Substitutions in a nanobody directed at PurS

The target was the bacterial phosphoribosylformylglycinamidine synthase subunit PurS.

Target sequence: MYKVKVYVTLREGILDPQGVAIKQSLAQLGYSEVQDVRAGKYLELLIEKTDRDLDDVIREVCGRVLSNPVIEDYRYEIEECVAP

Starting nanobody sequence: QVQLQESGGGLVQPGGSLRLSCAASGLTSSSSVMGWFRQAPGKEREFVAMIRSIYDSTDYADSVKGRFTISRDNGKNTVYLQMDSLKPEDTAVYYCAASDRYIVGDDGEVPYDSWGQGTQVTVSS

Structure prediction before any mutation:
Amino acid sequence: MYKVKVYVTLREGILDPQGVAIKQSLAQLGYSEVQDVRAGKYLELLIEKTDRDLDDVIREVCGRVLSNPVIEDYRYEIEECVAP
Amino acid sequence: QVQLQESGGGLVQPGGSLRLSCAASGLTSSSSVMGWFRQAPGKEREFVAMIRSIYDSTDYADSVKGRFTISRDNGKNTVYLQMDSLKPEDTAVYYCAASDRYIVGDDGEVPYDSWGQGTQVTVSS
């Protein structure tokens, strides 16, 4: 078993309405020093190794399901899962 | 902190073989990677080969596929680069590199953050 950490973020230049809303809320609460907020996704996958190349599987899943490749970038890291 | 020690460089005739070694200390994560890069005089440093610390995941530059083999010592942080069928264009300083966390992206990779001092490989007729 492998643990895969996936980080999905908006590409530079893409408008982030959630980030704008969070920035406005922070300013109202007195945290005007926060000049920008960009929201993203963090996912942890538990994957069994099969005959398929693990990097190919992860790239396929990230590109087809976990991100919108038009507006988002993804990154991933593969760790060995320590079984109890 | 990660420390890398290369060895095995030298002078060899075309068609010959050399084996480079890189001993690492300080790598702690199963997501780590080690690899080899090379830099010929007047050229940019280029990727040669890499190996993950988990399962049999390797990659090679097109220019060395079928001639070079990267491997890892069982249970240790020592990597080898077996170089066969050497050509004059393989002449370069070869650098061992590592990262304790290998993160792969569709927009780029985190650069290798630890480097050895380099070992000279010369292929001369």

All structures and effects on binding described here were computed, not measured in a laboratory.

The first candidate combined p.Arg101Lys and p.Tyr102Leu in the binder's CDR3 loop, which according to the structural model greatly decreased binding. Arg101 had formed a salt bridge with target Glu77, while Tyr102 only grazed the target. Lysine keeps the charge but has less reach and hydrogen-bonding capacity than arginine. The candidate could not be placed reliably on the target, so the cause remained uncertain.

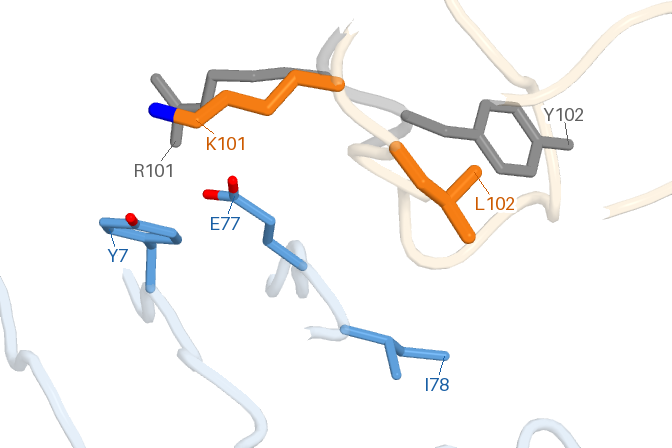
Binder substitutions p.Arg101Lys and p.Tyr102Leu near target Tyr7, Glu77 and Ile78, with old side chains gray, new ones orange and target residues blue. The close-ups each come from a single predicted structure, whose polar contacts are dashed; the text counts only contacts that most of the models share.

Carrying p.Ser30Arg in CDR1 and p.Asp106Arg in CDR3, the binder formed a predicted interaction far weaker than that of the parent sequence, the best design so far. Ser30 had hydrogen-bonded to the backbone of target Glu80, and Asp106 had paired its backbone with that of target Tyr74. Asp106 also lay near the like-charged target Asp73, so a positive residue might have seemed suitable, yet no dependable complex emerged.

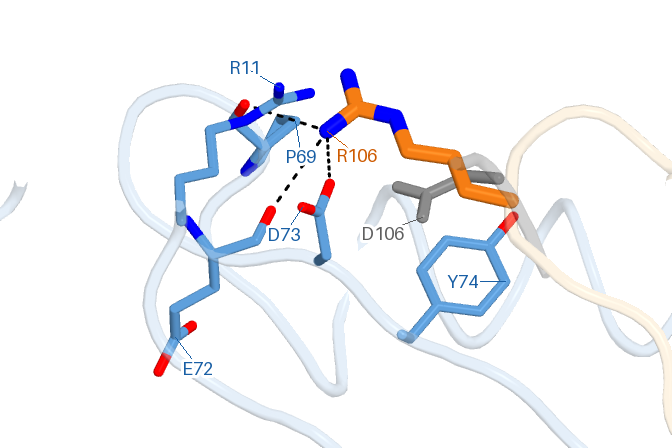
Binder substitution p.Asp106Arg beside target Arg11, Glu72, Asp73 and Tyr74.

Against the parent sequence, the CDR3 variant with p.Ile103His and p.Val104Ile lost heavily on predicted affinity. Ile103 had rested against target Arg75 and Glu77, and Val104 had lain on target Tyr76, sharing a backbone hydrogen bond with it. Added polarity or bulk may have disturbed this pairing with the target strand, although the new arrangement was too uncertain to tell.

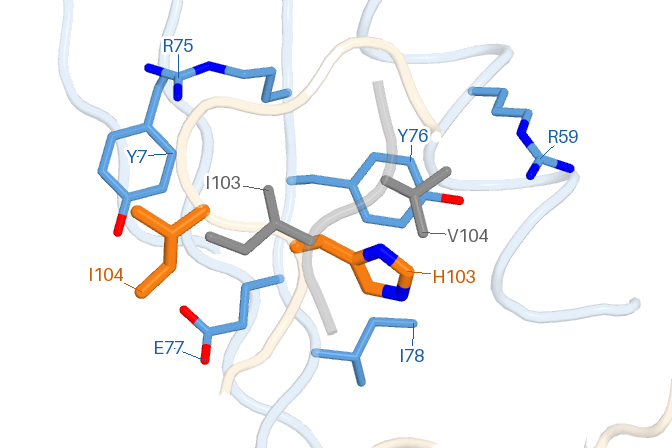
Binder substitutions p.Ile103His and p.Val104Ile, overlaid on the parent's pose, near target Arg75, Tyr76 and Glu77.

The binder bearing p.Ile103Leu and p.Asp106Arg substantially underperformed the parent sequence in the predictions. Leucine preserved the hydrophobicity facing target Arg75 and Glu77 but moved the side chain's branch point, while arginine again reversed the charge near target Asp73. Without a reliable binding geometry, neither substitution could be singled out.

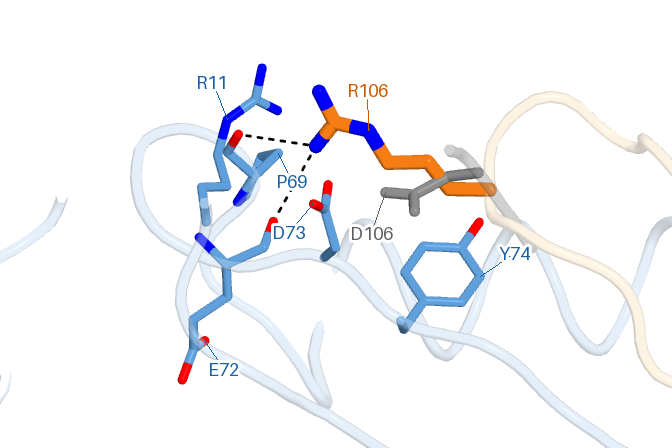
Binder substitution p.Asp106Arg with target Pro69, Glu72, Asp73 and Tyr74.

According to the structural model, p.Tyr102Trp with p.Asp106Asn sharply decreased binding. Tryptophan enlarged a ring that had only brushed target Tyr76 and Glu77. Asparagine removed the negative charge near target Asp73 with little change in size, but any relief from repulsion was not enough to give a well-defined complex.

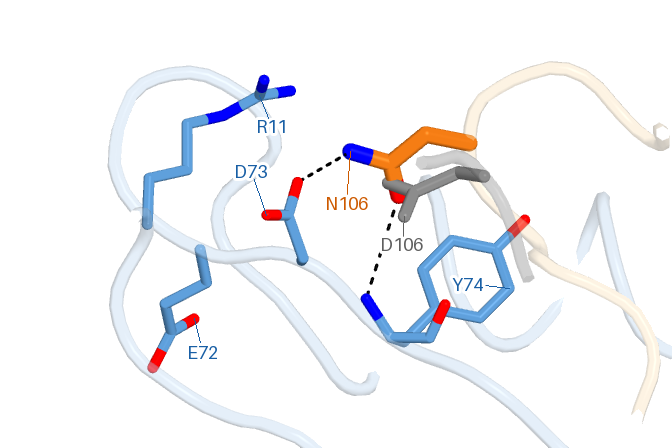
Binder substitution p.Asp106Asn near target Arg11, Glu72, Asp73 and Tyr74.

With p.Arg101Tyr and p.Val104Ile, the binder's modelled interaction was much weaker than that of the parent sequence. Neutral tyrosine could not reproduce the salt bridge to target Glu77, and isoleucine added bulk where valine had met target Tyr76. Either might explain why the binder's position became uncertain.

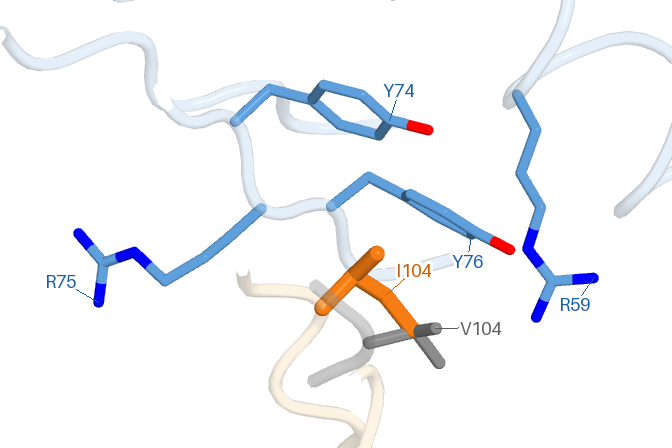
Binder substitution p.Val104Ile, overlaid on the parent's pose, beside target Arg59, Tyr74, Arg75 and Tyr76.

The p.Val104Phe and p.Gly105Ser variant lost to the parent sequence on computed affinity by a wide margin. A large ring replaced the compact valine on target Tyr76, and serine replaced a glycine that had scarcely reached target Tyr74 and Arg75. Crowding at binder position 104 would fit the isoleucine results too, but there was no trustworthy structure to confirm it.

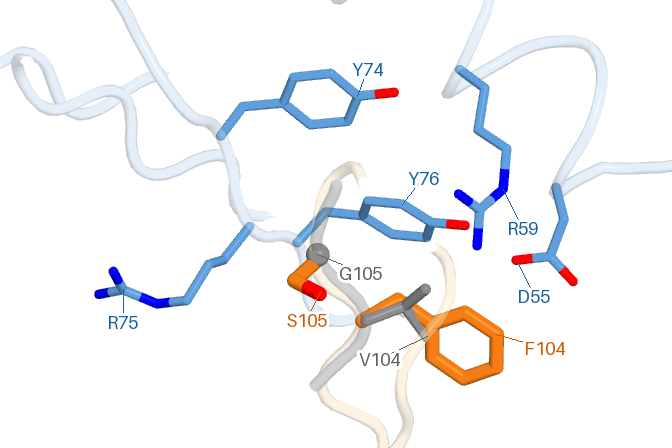
Binder substitutions p.Val104Phe and p.Gly105Ser near target Tyr74, Arg75 and Tyr76.

The binder bearing p.Arg52Lys in CDR2 and p.Gly105Tyr in CDR3 outperformed the parent sequence in predicted binding. Lys52 kept the salt bridge to target Asp55 but gave up arginine's contact with target Ile78. Tyr105 lay against target Arg75, and since aromatic rings associate well with arginine, this plausibly helped, though neither substitution was tested alone.

Elsewhere, binder Tyr102 gained a hydrogen bond to target Asp55. Binder Ser30 stopped packing against target Glu80 and moved its hydrogen bond from that residue's backbone to its side chain, while binder Ser31 switched its bond from target Glu77 to the Glu80 backbone. This candidate became the parent sequence.

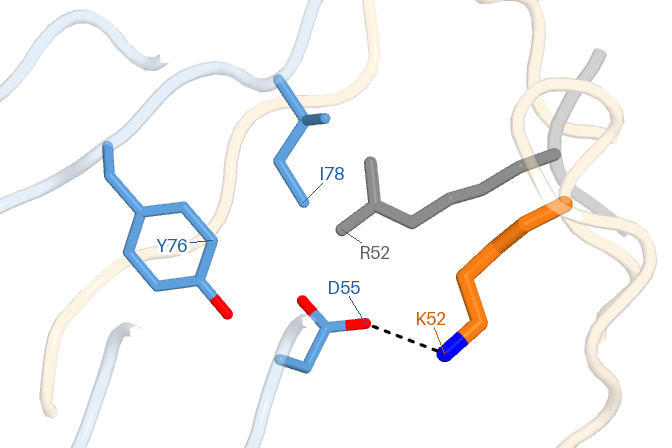
Binder substitution p.Arg52Lys with target Asp55, Tyr76 and Ile78.

Adding p.Ser32Lys in CDR1 and p.Tyr55Leu in CDR2 increased binding, according to the structural model. Binder Tyr55 had hydrogen-bonded to target Asp53 and Asp55 and touched target Leu54. Leucine lost those bonds and nestled among target Tyr2, Leu54 and Ile78, a hydrophobic patch that probably suited it. Binder position 32 made no lasting contact before or after, although lysine could have helped by complementing the acidic target surface from a distance. The CDR1 hydrogen bonds to target Glu80 disappeared, as did the contact of binder Ile54 with target Tyr2. Both substitutions were carried into the new parent sequence.

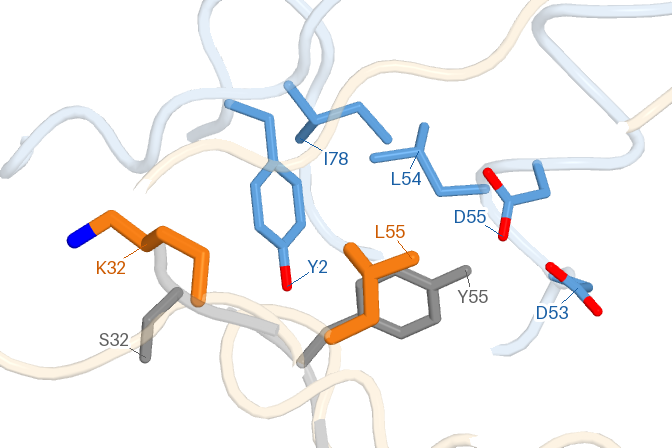
Binder substitutions p.Tyr55Leu and p.Ser32Lys, shown with target Tyr2, Asp53, Leu54, Asp55 and Ile78.

Carrying p.Tyr105Asp and p.Asp106Thr, the binder formed a weaker predicted interaction than the parent sequence did. Its backbone hydrogen bonds to target Arg59 and Tyr74 survived, but Asp105 no longer leaned on target Arg75, and Thr106 lost contact with target Asp73. The lost packing may have outweighed the removal of a like charge beside that aspartate.

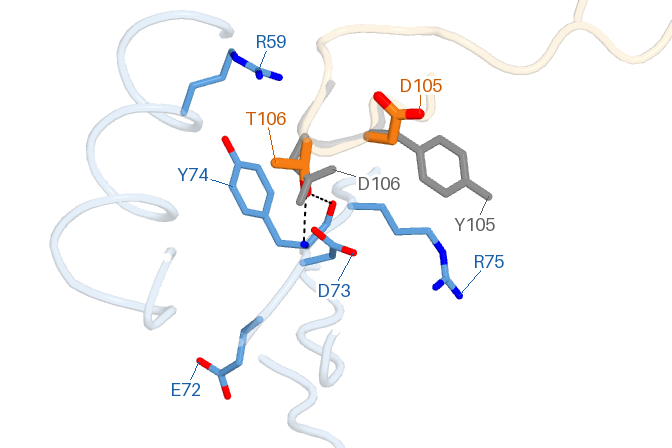
Binder substitutions p.Tyr105Asp and p.Asp106Thr near target Arg59, Asp73, Tyr74 and Arg75.

Against the parent sequence, the p.Leu55Ile and p.Ile103Tyr variant lost badly on modelled affinity. Ile55 touched the same hydrophobic patch as leucine. Tyr103 kept the contact with target Glu77, reached target Tyr7 and Arg75, and hydrogen-bonded to the latter, while binder Asp106 stopped packing against target Asp73. These contacts did not explain so large a decline.

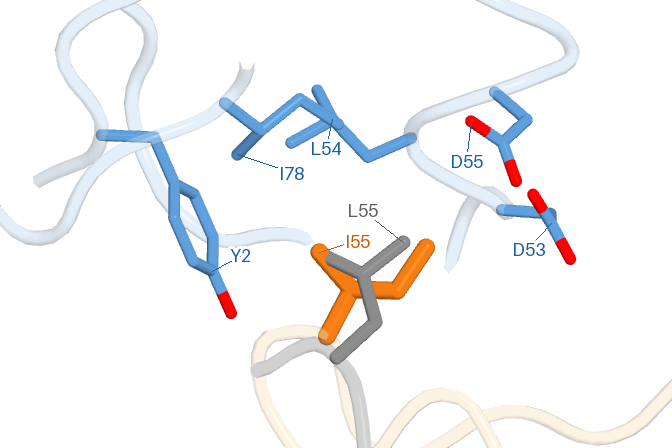
Binder substitution p.Leu55Ile among target Tyr2, Leu54 and Ile78.

The candidate bearing p.Asp100Ser and p.Asp106Pro in CDR3 fell far below the parent sequence in the predictions. Asp100 had no persistent target contact, whereas the Asp106 backbone had bonded to target Arg59 and Tyr74. Proline lacks an amide hydrogen and restricts the backbone, so it may have broken the strand pairing, but the complex was too poorly defined to show this.

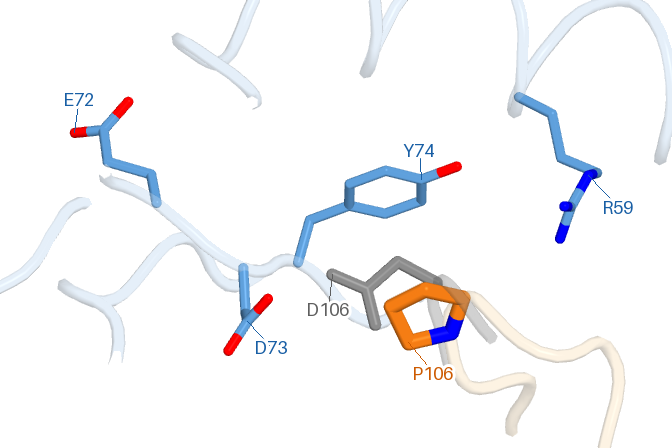
Binder substitution p.Asp106Pro beside target Arg59, Glu72, Asp73 and Tyr74.

In the structural model, p.Tyr105Trp with p.Asp106Ala decreased binding. Tryptophan retained the packing against target Arg75, the binder's backbone bonds held, and binder Ile54 regained contact with target Tyr2. Alanine, however, lost aspartate's contact with target Asp73 and its side-chain hydrogen bond to the backbone of target Tyr74. This suggested that Asp106 was useful despite its charge, although the larger ring might also have carried a cost.

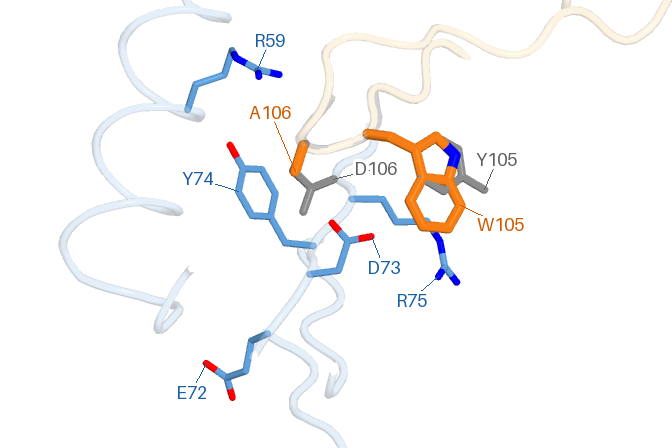
Binder substitutions p.Tyr105Trp and p.Asp106Ala with target Arg59, Asp73, Tyr74 and Arg75.

With p.Tyr102Trp and p.Ile103Leu, the binder's computed interaction was far weaker than that of the parent sequence. Once peripheral, Tyr102 by now lay against target Asp55 and Ile78, hydrogen-bonding to the former and pairing backbones with the latter. Tryptophan is larger and lacks the hydroxyl, and leucine altered the shape facing target Glu77. Either may have spoiled the fit, as no convincing placement was found.

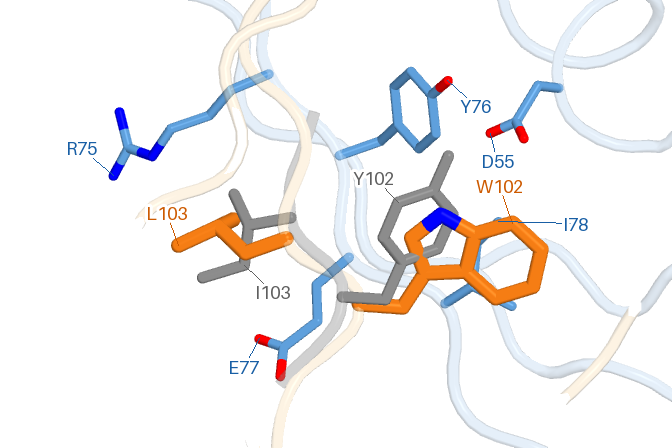
Binder substitutions p.Tyr102Trp and p.Ile103Leu near target Asp55, Arg75, Glu77 and Ile78.

The p.Leu55Ser and p.Ile103Leu variant lost heavily to the parent sequence on predicted affinity. Ser55 hydrogen-bonded to target Asp55 but no longer covered target Tyr2, Leu54 and Ile78, a plausible source of the decline. Leu103 touched target Arg75 as well as Glu77, binder Ser30 regained a hydrogen bond to target Glu80, and binder Ile54 exchanged target Glu79 for Tyr2, without making up the difference.

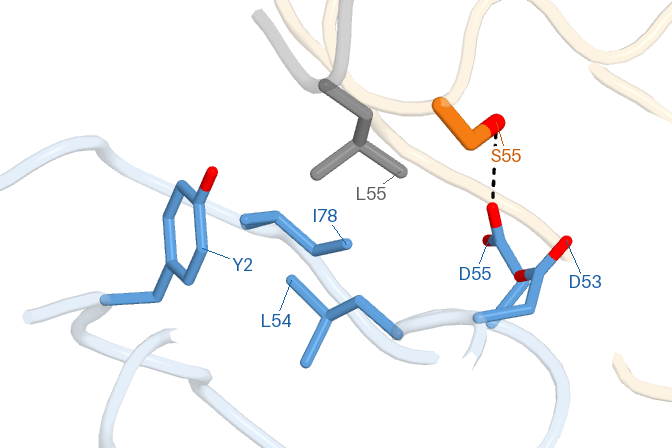
Binder substitution p.Leu55Ser beside target Tyr2, Leu54, Asp55 and Ile78.

The binder bearing p.Tyr102His and p.Gly108Ser in CDR3 was predicted to underperform the parent sequence by a large margin. The shorter histidine may not have reached target Asp55 as tyrosine did. Gly108 had only skimmed target Arg59, but serine could have restricted the loop's shape. The binding geometry was too uncertain to separate these possibilities.

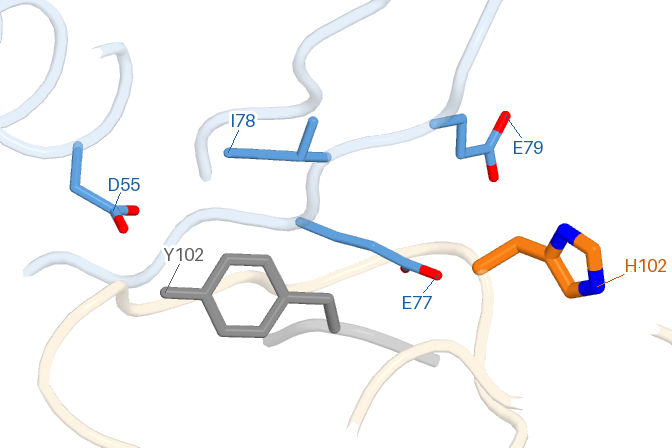
Binder substitution p.Tyr102His, overlaid on the parent's pose, near target Asp55, Glu77, Ile78 and Glu79.

The best design overall carried p.Ser32Lys, p.Arg52Lys, p.Tyr55Leu and p.Gly105Tyr. It was predicted to be far better than the starting nanobody, with moderate confidence in its interface.

Final sequence: QVQLQESGGGLVQPGGSLRLSCAASGLTSSSKVMGWFRQAPGKEREFVAMIKSILDSTDYADSVKGRFTISRDNGKNTVYLQMDSLKPEDTAVYYCAASDRYIVYDDGEVPYDSWGQGTQVTVSS

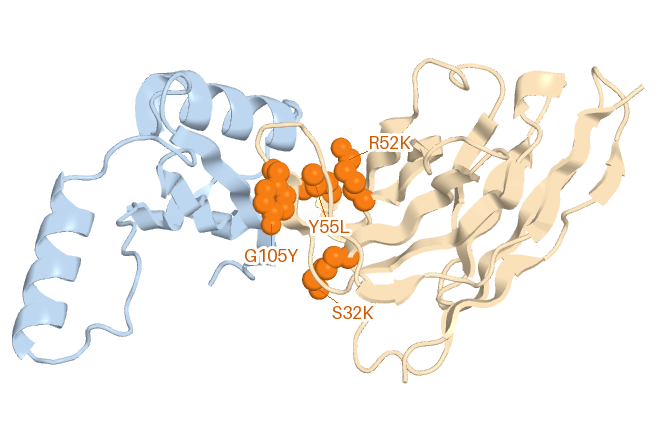
The whole final complex, with the target pale blue, the binder pale orange and side chains that differ from the start as orange spheres.

The predictions favored a CDR3 that ran along the target strand, with binder Tyr102, Val104 and Asp106 pairing backbones with target Ile78, Tyr76 and Tyr74, respectively. The preferred side chains were a positive Arg101 for target Glu77, a hydrogen-bonding Tyr102 for target Asp55, compact branched Ile103 and Val104, an aromatic Tyr105 against target Arg75, and Asp106 despite the nearby target Asp73. In CDR2, they favored a positive Lys52 for target Asp55, a nonpolar Ile54 along target Ile78 to Glu80, and a hydrophobic Leu55 on target Tyr2, Leu54 and Ile78.

The predictions disfavored candidates that replaced binder Arg101, Tyr102, Ile103 or Asp106, enlarged Val104, or put a small polar residue at position 55. Because every substitution came with a partner, these preferences remained inferences, and even conservative exchanges or extra contacts were no guarantee of better predicted binding.